Mutating a nanobody against a DUF721 protein

The target was a DUF721 domain-containing protein from Bacteroidia. Its binding site was mostly helical, with leucine, isoleucine and methionine side chains lying near a short glycine turn between helices.

Target sequence: MRKRNTESIGEVLRQFFEENQFFKRKFAESRAVTGWSKLLGSMISSYTTNIYLRNGVLYVSLSSSVLRSELMMAKDKLIAKLNEHAGMPVVNDIVFR

Starting nanobody (VHH) sequence: EVQLVESGGGLVQPGGSLRLSCAASGFTSDDYNVAWFRQAPGKEREFVAESGWIGVKVYGASVVGRFTMSRDDSKNTVYLQMNSLRAEDTAVYYCAAEKPGGDRGGYDYWGQGTLVTVSS

Folding the sequences together gives this model.
Amino acid sequence: MRKRNTESIGEVLRQFFEENQFFKRKFAESRAVTGWSKLLGSMISSYTTNIYLRNGVLYVSLSSSVLRSELMMAKDKLIAKLNEHAGMPVVNDIVFR
Amino acid sequence: EVQLVESGGGLVQPGGSLRLSCAASGFTSDDYNVAWFRQAPGKEREFVAESGWIGVKVYGASVVGRFTMSRDDSKNTVYLQMNSLRAEDTAVYYCAAEKPGGDRGGYDYWGQGTLVTVSS
Repeated sequence: MRKRNTESIGEVLRQFFEENQFFKRKFAESRAVTGWSKLLGSMISSYTTNIYLRNGVLYVSLSSSVLRSELMMAKDKLIAKLNEHAGMPVVNDIVFR
Repeated sequence: EVQLVESGGGLVQPGGSLRLSCAASGFTSDDYNVAWFRQAPGKEREFVAESGWIGVKVYGASVVGRFTMSRDDSKNTVYLQMNSLRAEDTAVYYCAAEKPGGDRGGYDYWGQGTLVTVSS
């Protein structure tokens, strides 16, 4: 019964904060992935065959080599917009396949 | 109210060039993807090219390497430069706009069309 009371208030608050930050990051990562189609529109979405985020790298598979080249030239701008949409910096790089 | 007005269509010989313009009004074009579609008689509407608001351009396979998109945001105008024209490029060309991040997917705004005829 008293075992919960042996933890300091600082330790409880830290644990709550750390769990909250973990979920905030996971939510932002999901927003970055879903943000691809929302930010780029229906035509680019129709050429996108697969998309996922792993270890800060967004992997995007495209059915058009010309579109892949265009998107590669805009990589830095895309990263900035995706992170703005996500609410925190979760995308560090994009790899186009 | 949002309006898209195409211009620049006409008759051109095979191998020739033509530049289409799409003038937008009623919104700031920097928030929209602006695209060209075309429809030949008896055929379904075909995607031609798009100039995205983020600066990315998309080309359909049938026109890549021959058509070039450009955009002048200060004039709210998108251009389609068509080179090496062929008879199969004959169609009514439509300008369309899509707002990214909206609740609806797809192109909500369409112009009236401009006819391009490629014929000797």

Nothing was measured at the bench; all structures and effects on binding were computed. Residues are numbered sequentially along each chain, not by an antibody scheme.

In the starting model, the binder's CDR2 residues Trp53, Ile54, Val56 and Val58 lay against the helices, while its framework residues Phe37 and Phe47 met target Met43. Binder Asn33 and Glu98 made hydrogen bonds on either side of the turn at target Gly41. Each candidate carried one mutation of the working design, meaning the best nanobody up to that point.

Glu98→Leu, in CDR3, made predicted binding weaker. The glutamate had rested on target Gly41 and Ser42, hydrogen-bonding to the serine's backbone and side chain. Leucine, whose side chain cannot make such bonds, only grazed target Lys38 and Gly41. The nanobody shifted, gaining some CDR2 packing but losing framework contacts with target Met43 and Val66, which suggested that the glutamate helped position it.

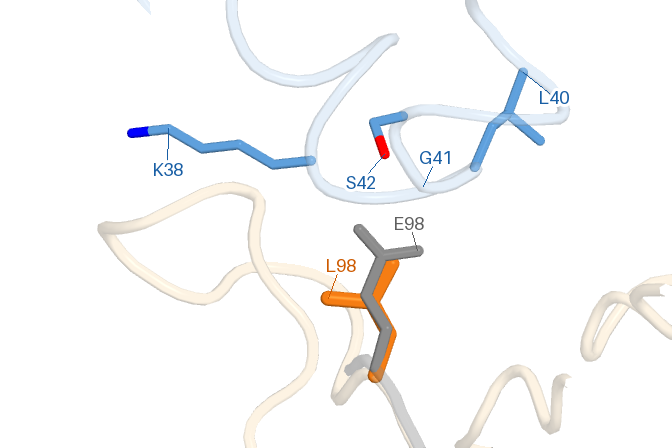
Glu98→Leu, with the old binder laid onto the new pose, shows the old side chain in gray, the new in orange, and target Lys38, Leu40, Gly41 and Ser42 in blue. Each close-up shows one of several predicted models, with close polar atoms joined by dashes; the text follows the consensus of the predictions, so the two can differ.

With Tyr59→Phe, in CDR2, computed binding stayed put. The tyrosine had only brushed target Tyr47, and phenylalanine just reached Tyr47 and Val66. Although binder Phe37 lost its contact with target Met43, the hydroxyl seemed to matter little. The working design kept tyrosine.

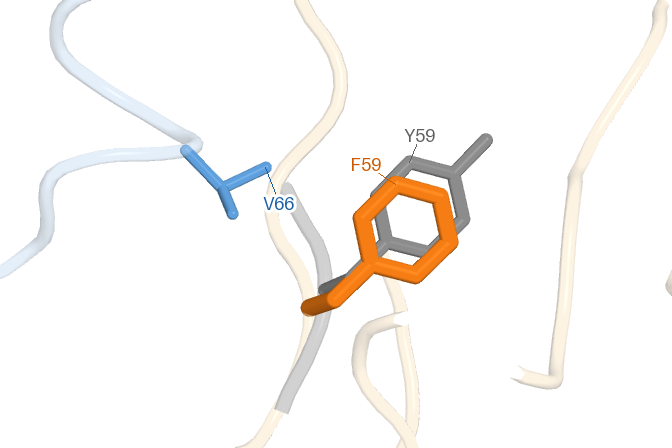
Tyr59→Phe is shown beside target Val66.

In the modelled complex, the Val58→Tyr candidate bound less favorably than the working design. This CDR2 valine had sat against target Ile44 and Tyr47. Tyrosine hydrogen-bonded to Tyr47 and reached Leu67, but left Ile44, while binder Ile54 lost its packing with target Leu40 and its backbone bond to Lys77. The larger ring probably cost its neighbors more than it gained.

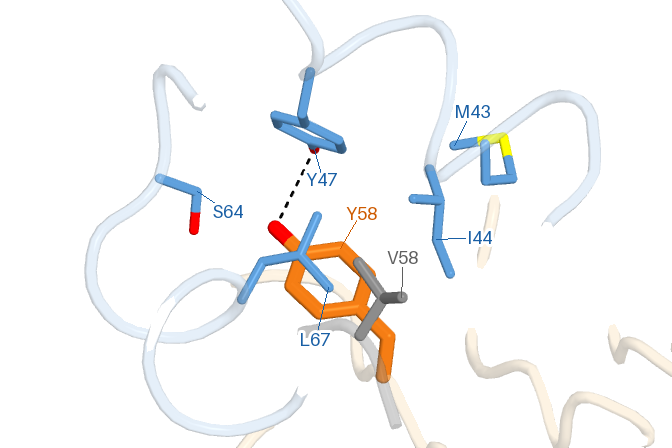
Val58→Tyr is shown among target Met43, Ile44, Tyr47 and Leu67.

Gly101→Ala, in CDR3, made no real difference to predicted binding and was not kept. A backbone-to-backbone hydrogen bond with target Lys38 gave way to a glancing contact, suggesting that this bond contributed little.

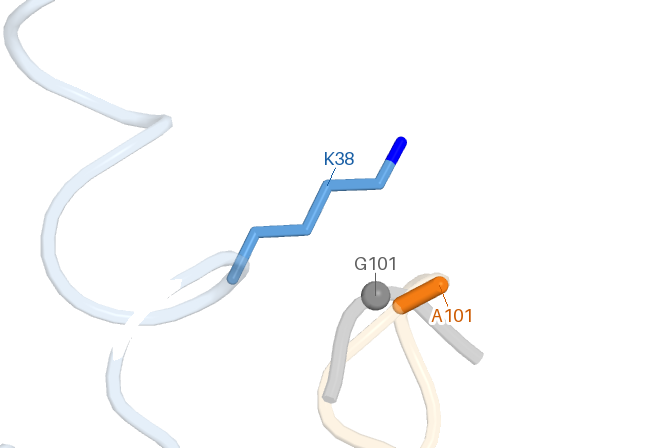
Gly101→Ala appears next to target Lys38.

With Glu50→Met, in CDR2, computed binding went down. Glutamate had scarcely reached target Met43, whereas methionine settled against Ile44. Elsewhere, binder Val64 lost contact with target Val66. This exchange did not clearly explain the decline, but adding a hydrophobic contact was no guarantee of improvement.

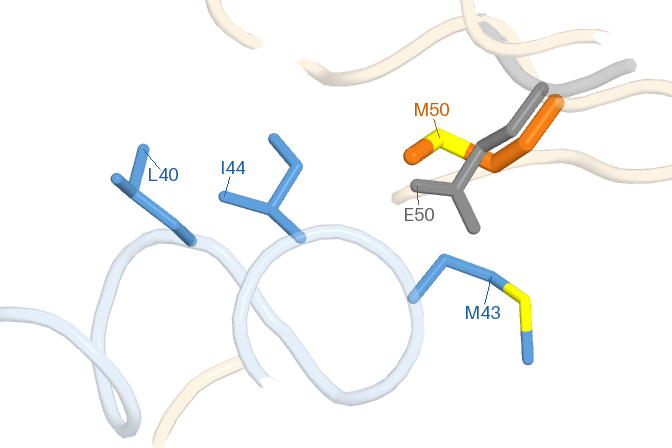
Glu50→Met is shown with target Leu40, Met43 and Ile44.

The Asn33→Trp candidate was predicted to bind far less favorably than the working design. This CDR1 asparagine had hydrogen-bonded to the backbone of target Leu40. With tryptophan, the nanobody could not be placed reliably, so there were no new contacts to interpret. A bulky ring plausibly could not stand in for a small amide so close to the target's main chain.

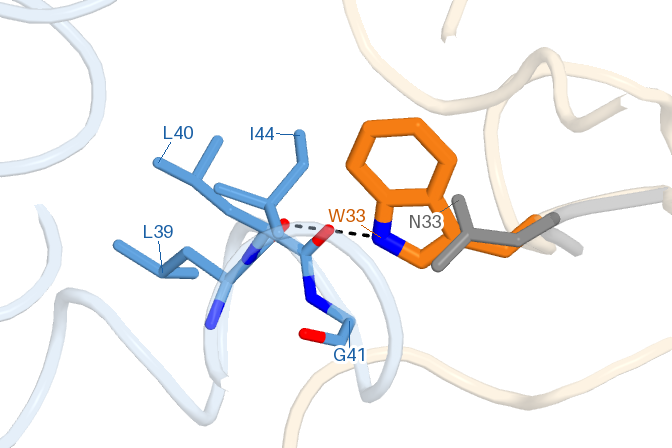
Asn33→Trp is shown near target Leu39, Leu40, Gly41 and Ile44.

Glu98→Arg made predicted binding far weaker, and no trustworthy arrangement of the complex emerged. Arginine is longer than glutamate, oppositely charged, and donates hydrogen bonds where glutamate accepts them. It was therefore unlikely to reproduce the bonds to target Ser42.

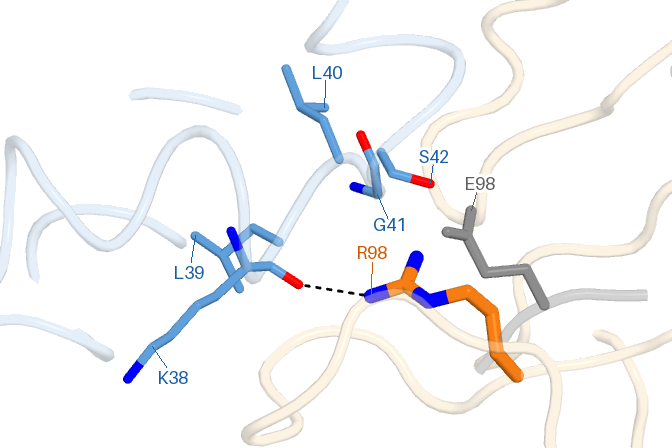
Glu98→Arg appears beside the target stretch from Lys38 to Ser42.

With Glu98→Val, computed binding fell sharply, and the nanobody's position was again uncertain. Valine is short and has no polar side-chain group to offer target Ser42. All three replacements had removed the carboxylate, pointing to a need for a hydrogen-bond acceptor here.

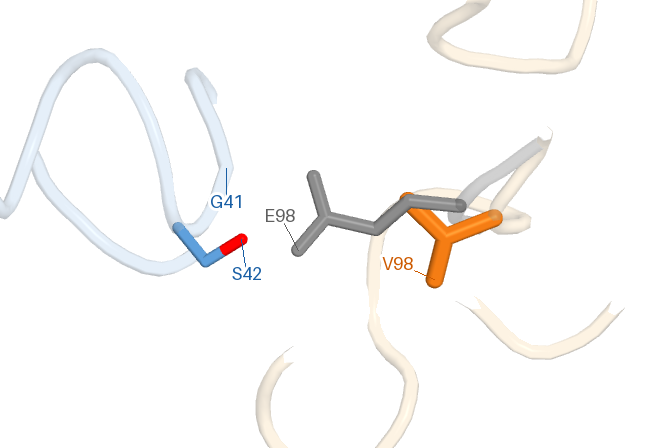
The Glu98→Val variant is laid onto the earlier design's pose, beside target Gly41 and Ser42.

In simulations, the Asn33→Glu candidate bound far less favorably than the working design and gave no dependable pose. The asparagine had probably donated its hydrogen bond to the backbone carbonyl of target Leu40, something a charged carboxylate cannot do.

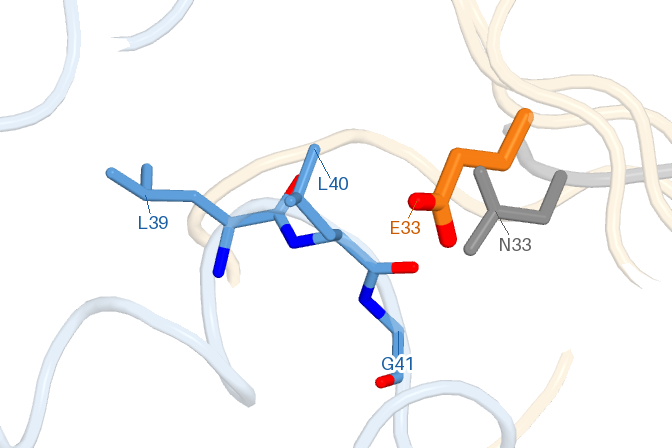
Asn33→Glu is shown with target Leu39, Leu40 and Gly41.

Asn33→Asp made predicted binding far weaker and also left the complex unresolved. This was an informative comparison, because aspartate is almost the same size and shape as asparagine. The bond to target Leu40 apparently required the neutral amide as well as a good fit.

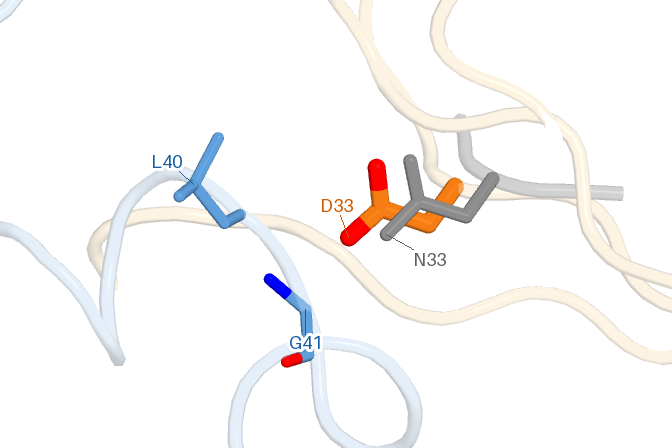
Asn33→Asp appears next to target Leu40 and Gly41.

With Gly105→Leu, in CDR3, computed binding went up. Glycine had made no lasting contact with the target, whereas leucine lay across its Ser37, Gly41 and Ser42. The new side chain seemed to cover unused surface around the turn at little cost to its neighbors. This candidate became the working design.

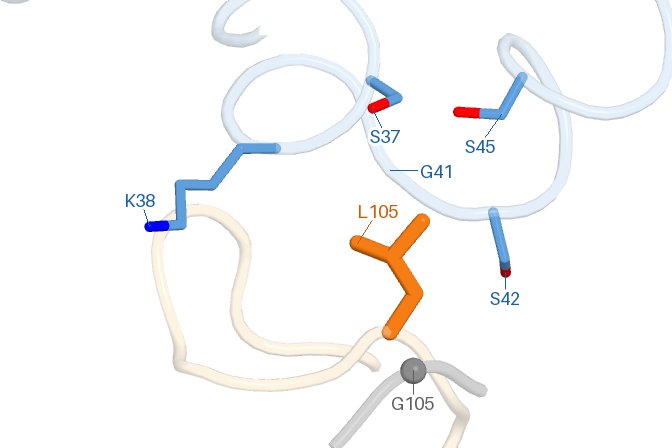
Gly105→Leu is shown with target Ser37, Lys38, Gly41, Ser42 and Ser45.

In the modelled complex, the Ile54→Leu candidate bound about as favorably as the new working design. In CDR2, isoleucine had contacted target Leu40, Lys77 and Leu78, with its backbone bonded to Lys77. Leucine retained only the Leu78 contact, so the contacts did not account for the even result. Isoleucine stayed.

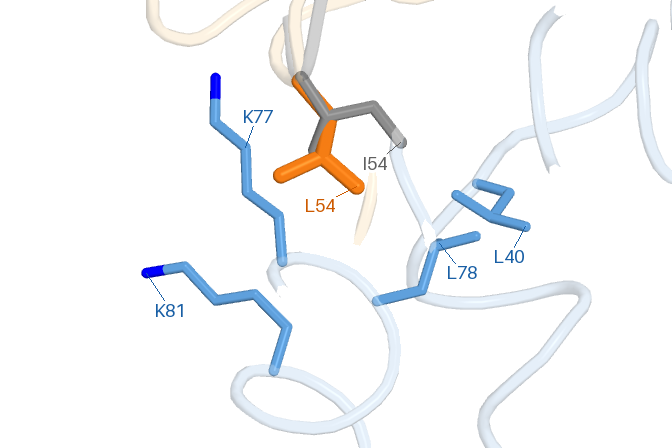
Ile54→Leu is shown among target Leu40, Lys77, Leu78 and Lys81.

Val58→Leu made predicted binding weaker. The longer side chain traded target Ile44 and Tyr47 for Met43 and Leu67, and a new contact between binder Ile54 and target Lys81 did not compensate. As with tyrosine, extra bulk seemed to suit this spot less well than compact valine.

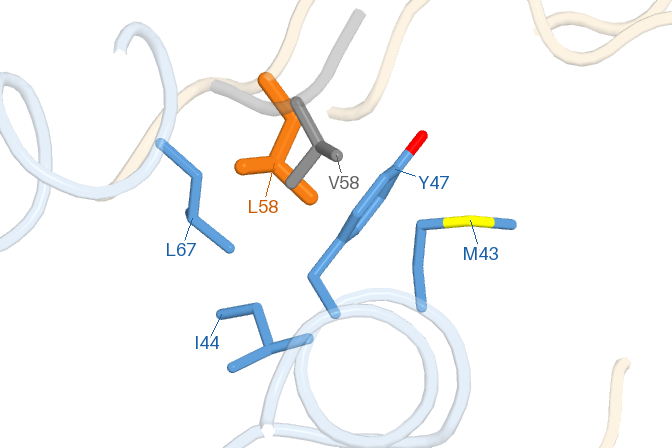
Val58→Leu appears with target Met43, Ile44, Tyr47 and Leu67.

With Gly52→Asn, in CDR2, computed binding rose. Where glycine had made no stable contact, asparagine hydrogen-bonded to the backbone of target Leu40 and leaned on Ile44. These gains apparently outweighed the loss of contact between binder Pro100 and target Leu39. Asn52 joined Leu105 in the working design.

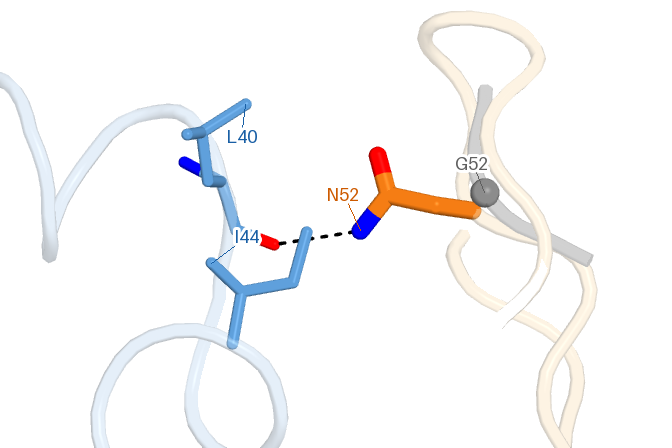
Gly52→Asn is shown beside target Leu40 and Ile44.

Made on this background, the Ile54→Leu candidate was predicted to bind less favorably than the working design. Leucine still touched target Lys77 and Leu78 but lost Leu40 and the backbone bond to Lys77. Binder Asn52 also parted from target Ile44, binder Trp53 stopped packing against target Leu39, and a backbone bond from binder Lys57 to target Glu70 disappeared. A previously neutral mutation now carried a cost, perhaps because Asn52 left CDR2 less room to adjust.

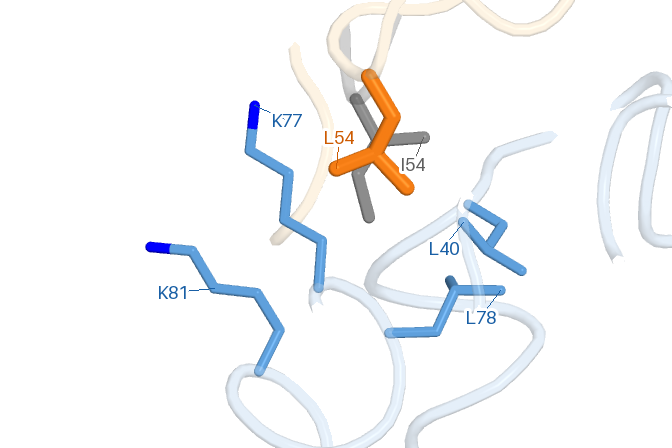
Ile54→Leu appears beside target Leu40, Lys77, Leu78 and Lys81.

Asn33→Ile made predicted binding far weaker. Isoleucine rested against target Leu40 but could not replace the hydrogen bond. Binder Asn52 lost its own bond to Leu40 and its contact with Ile44, and binder Phe37 left target Met43, although binder Pro100 regained target Leu39. The amide at position 33 thus seemed to support the surrounding interface too.

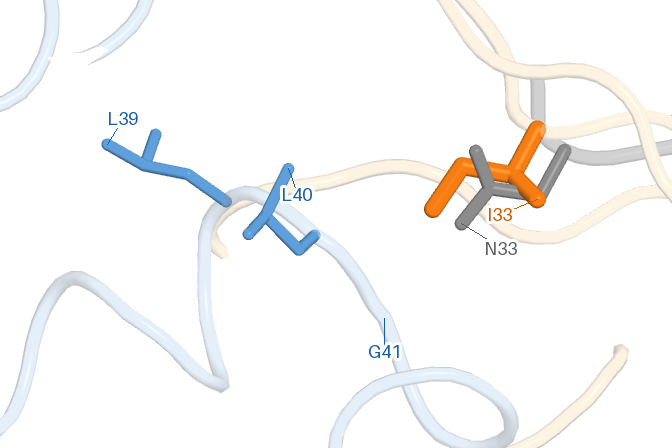
Asn33→Ile is shown near target Leu39, Leu40 and Gly41.

With Val58→Leu, now alongside Asn52, computed binding went down. This time leucine kept target Ile44 and Tyr47 and added Met43. However, binder Asn52 came away from target Ile44, and binder Lys57 lost its backbone bond to target Glu70. The larger residue probably disturbed the seating of CDR2.

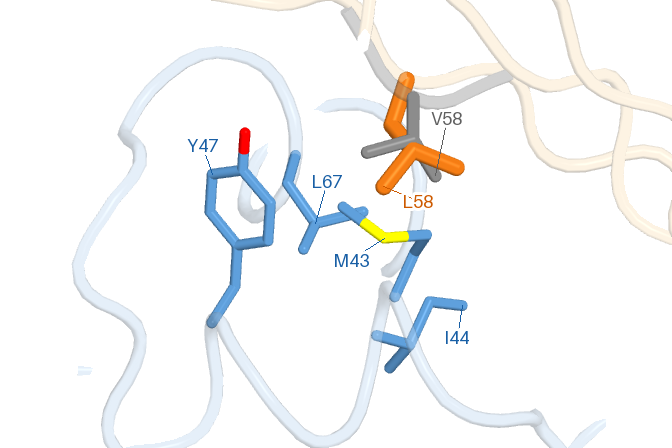
Val58→Leu is shown among target Met43, Ile44, Tyr47 and Leu67.

The best design overall was Gly52→Asn/Gly105→Leu. It was predicted to bind far more favorably than the starting nanobody, with moderate confidence in the modelled interface.

Final sequence: EVQLVESGGGLVQPGGSLRLSCAASGFTSDDYNVAWFRQAPGKEREFVAESNWIGVKVYGASVVGRFTMSRDDSKNTVYLQMNSLRAEDTAVYYCAAEKPGGDRLGYDYWGQGTLVTVSS

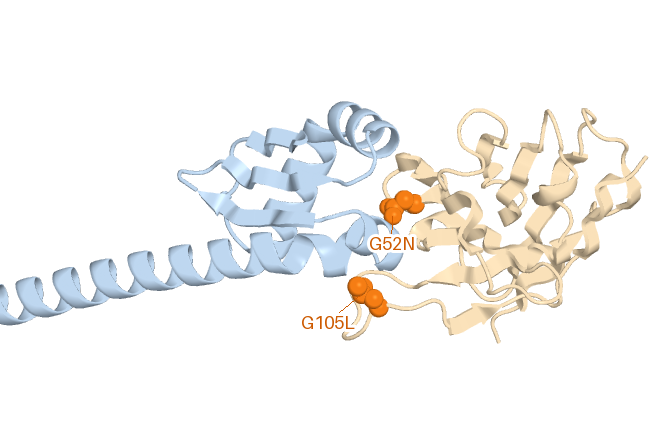
The whole final complex shows the target in pale blue and the binder in pale orange, with the Gly52→Asn/Gly105→Leu side chains as orange spheres.

For this target, the predictions favored precise polar partners around the turn: small neutral amides at binder positions 33 and 52 for the backbone of target Leu40, and glutamate at binder position 98 for target Ser42. Around these they favored well-fitted hydrophobic residues, with binder Leu105 over the turn, Ile54 against target Leu40 and Leu78, and binder Val58 against target Ile44 and Tyr47. The binder's Trp53, Phe37 and Phe47 supplied aromatic packing but were never varied. Both predicted gains came from giving a side chain to a glycine with no steady contact. The changes to avoid, by the same predictions, were replacing binder Asn33 or Glu98, enlarging Val58, putting methionine at position 50, and exchanging Ile54 for leucine once Asn52 was present.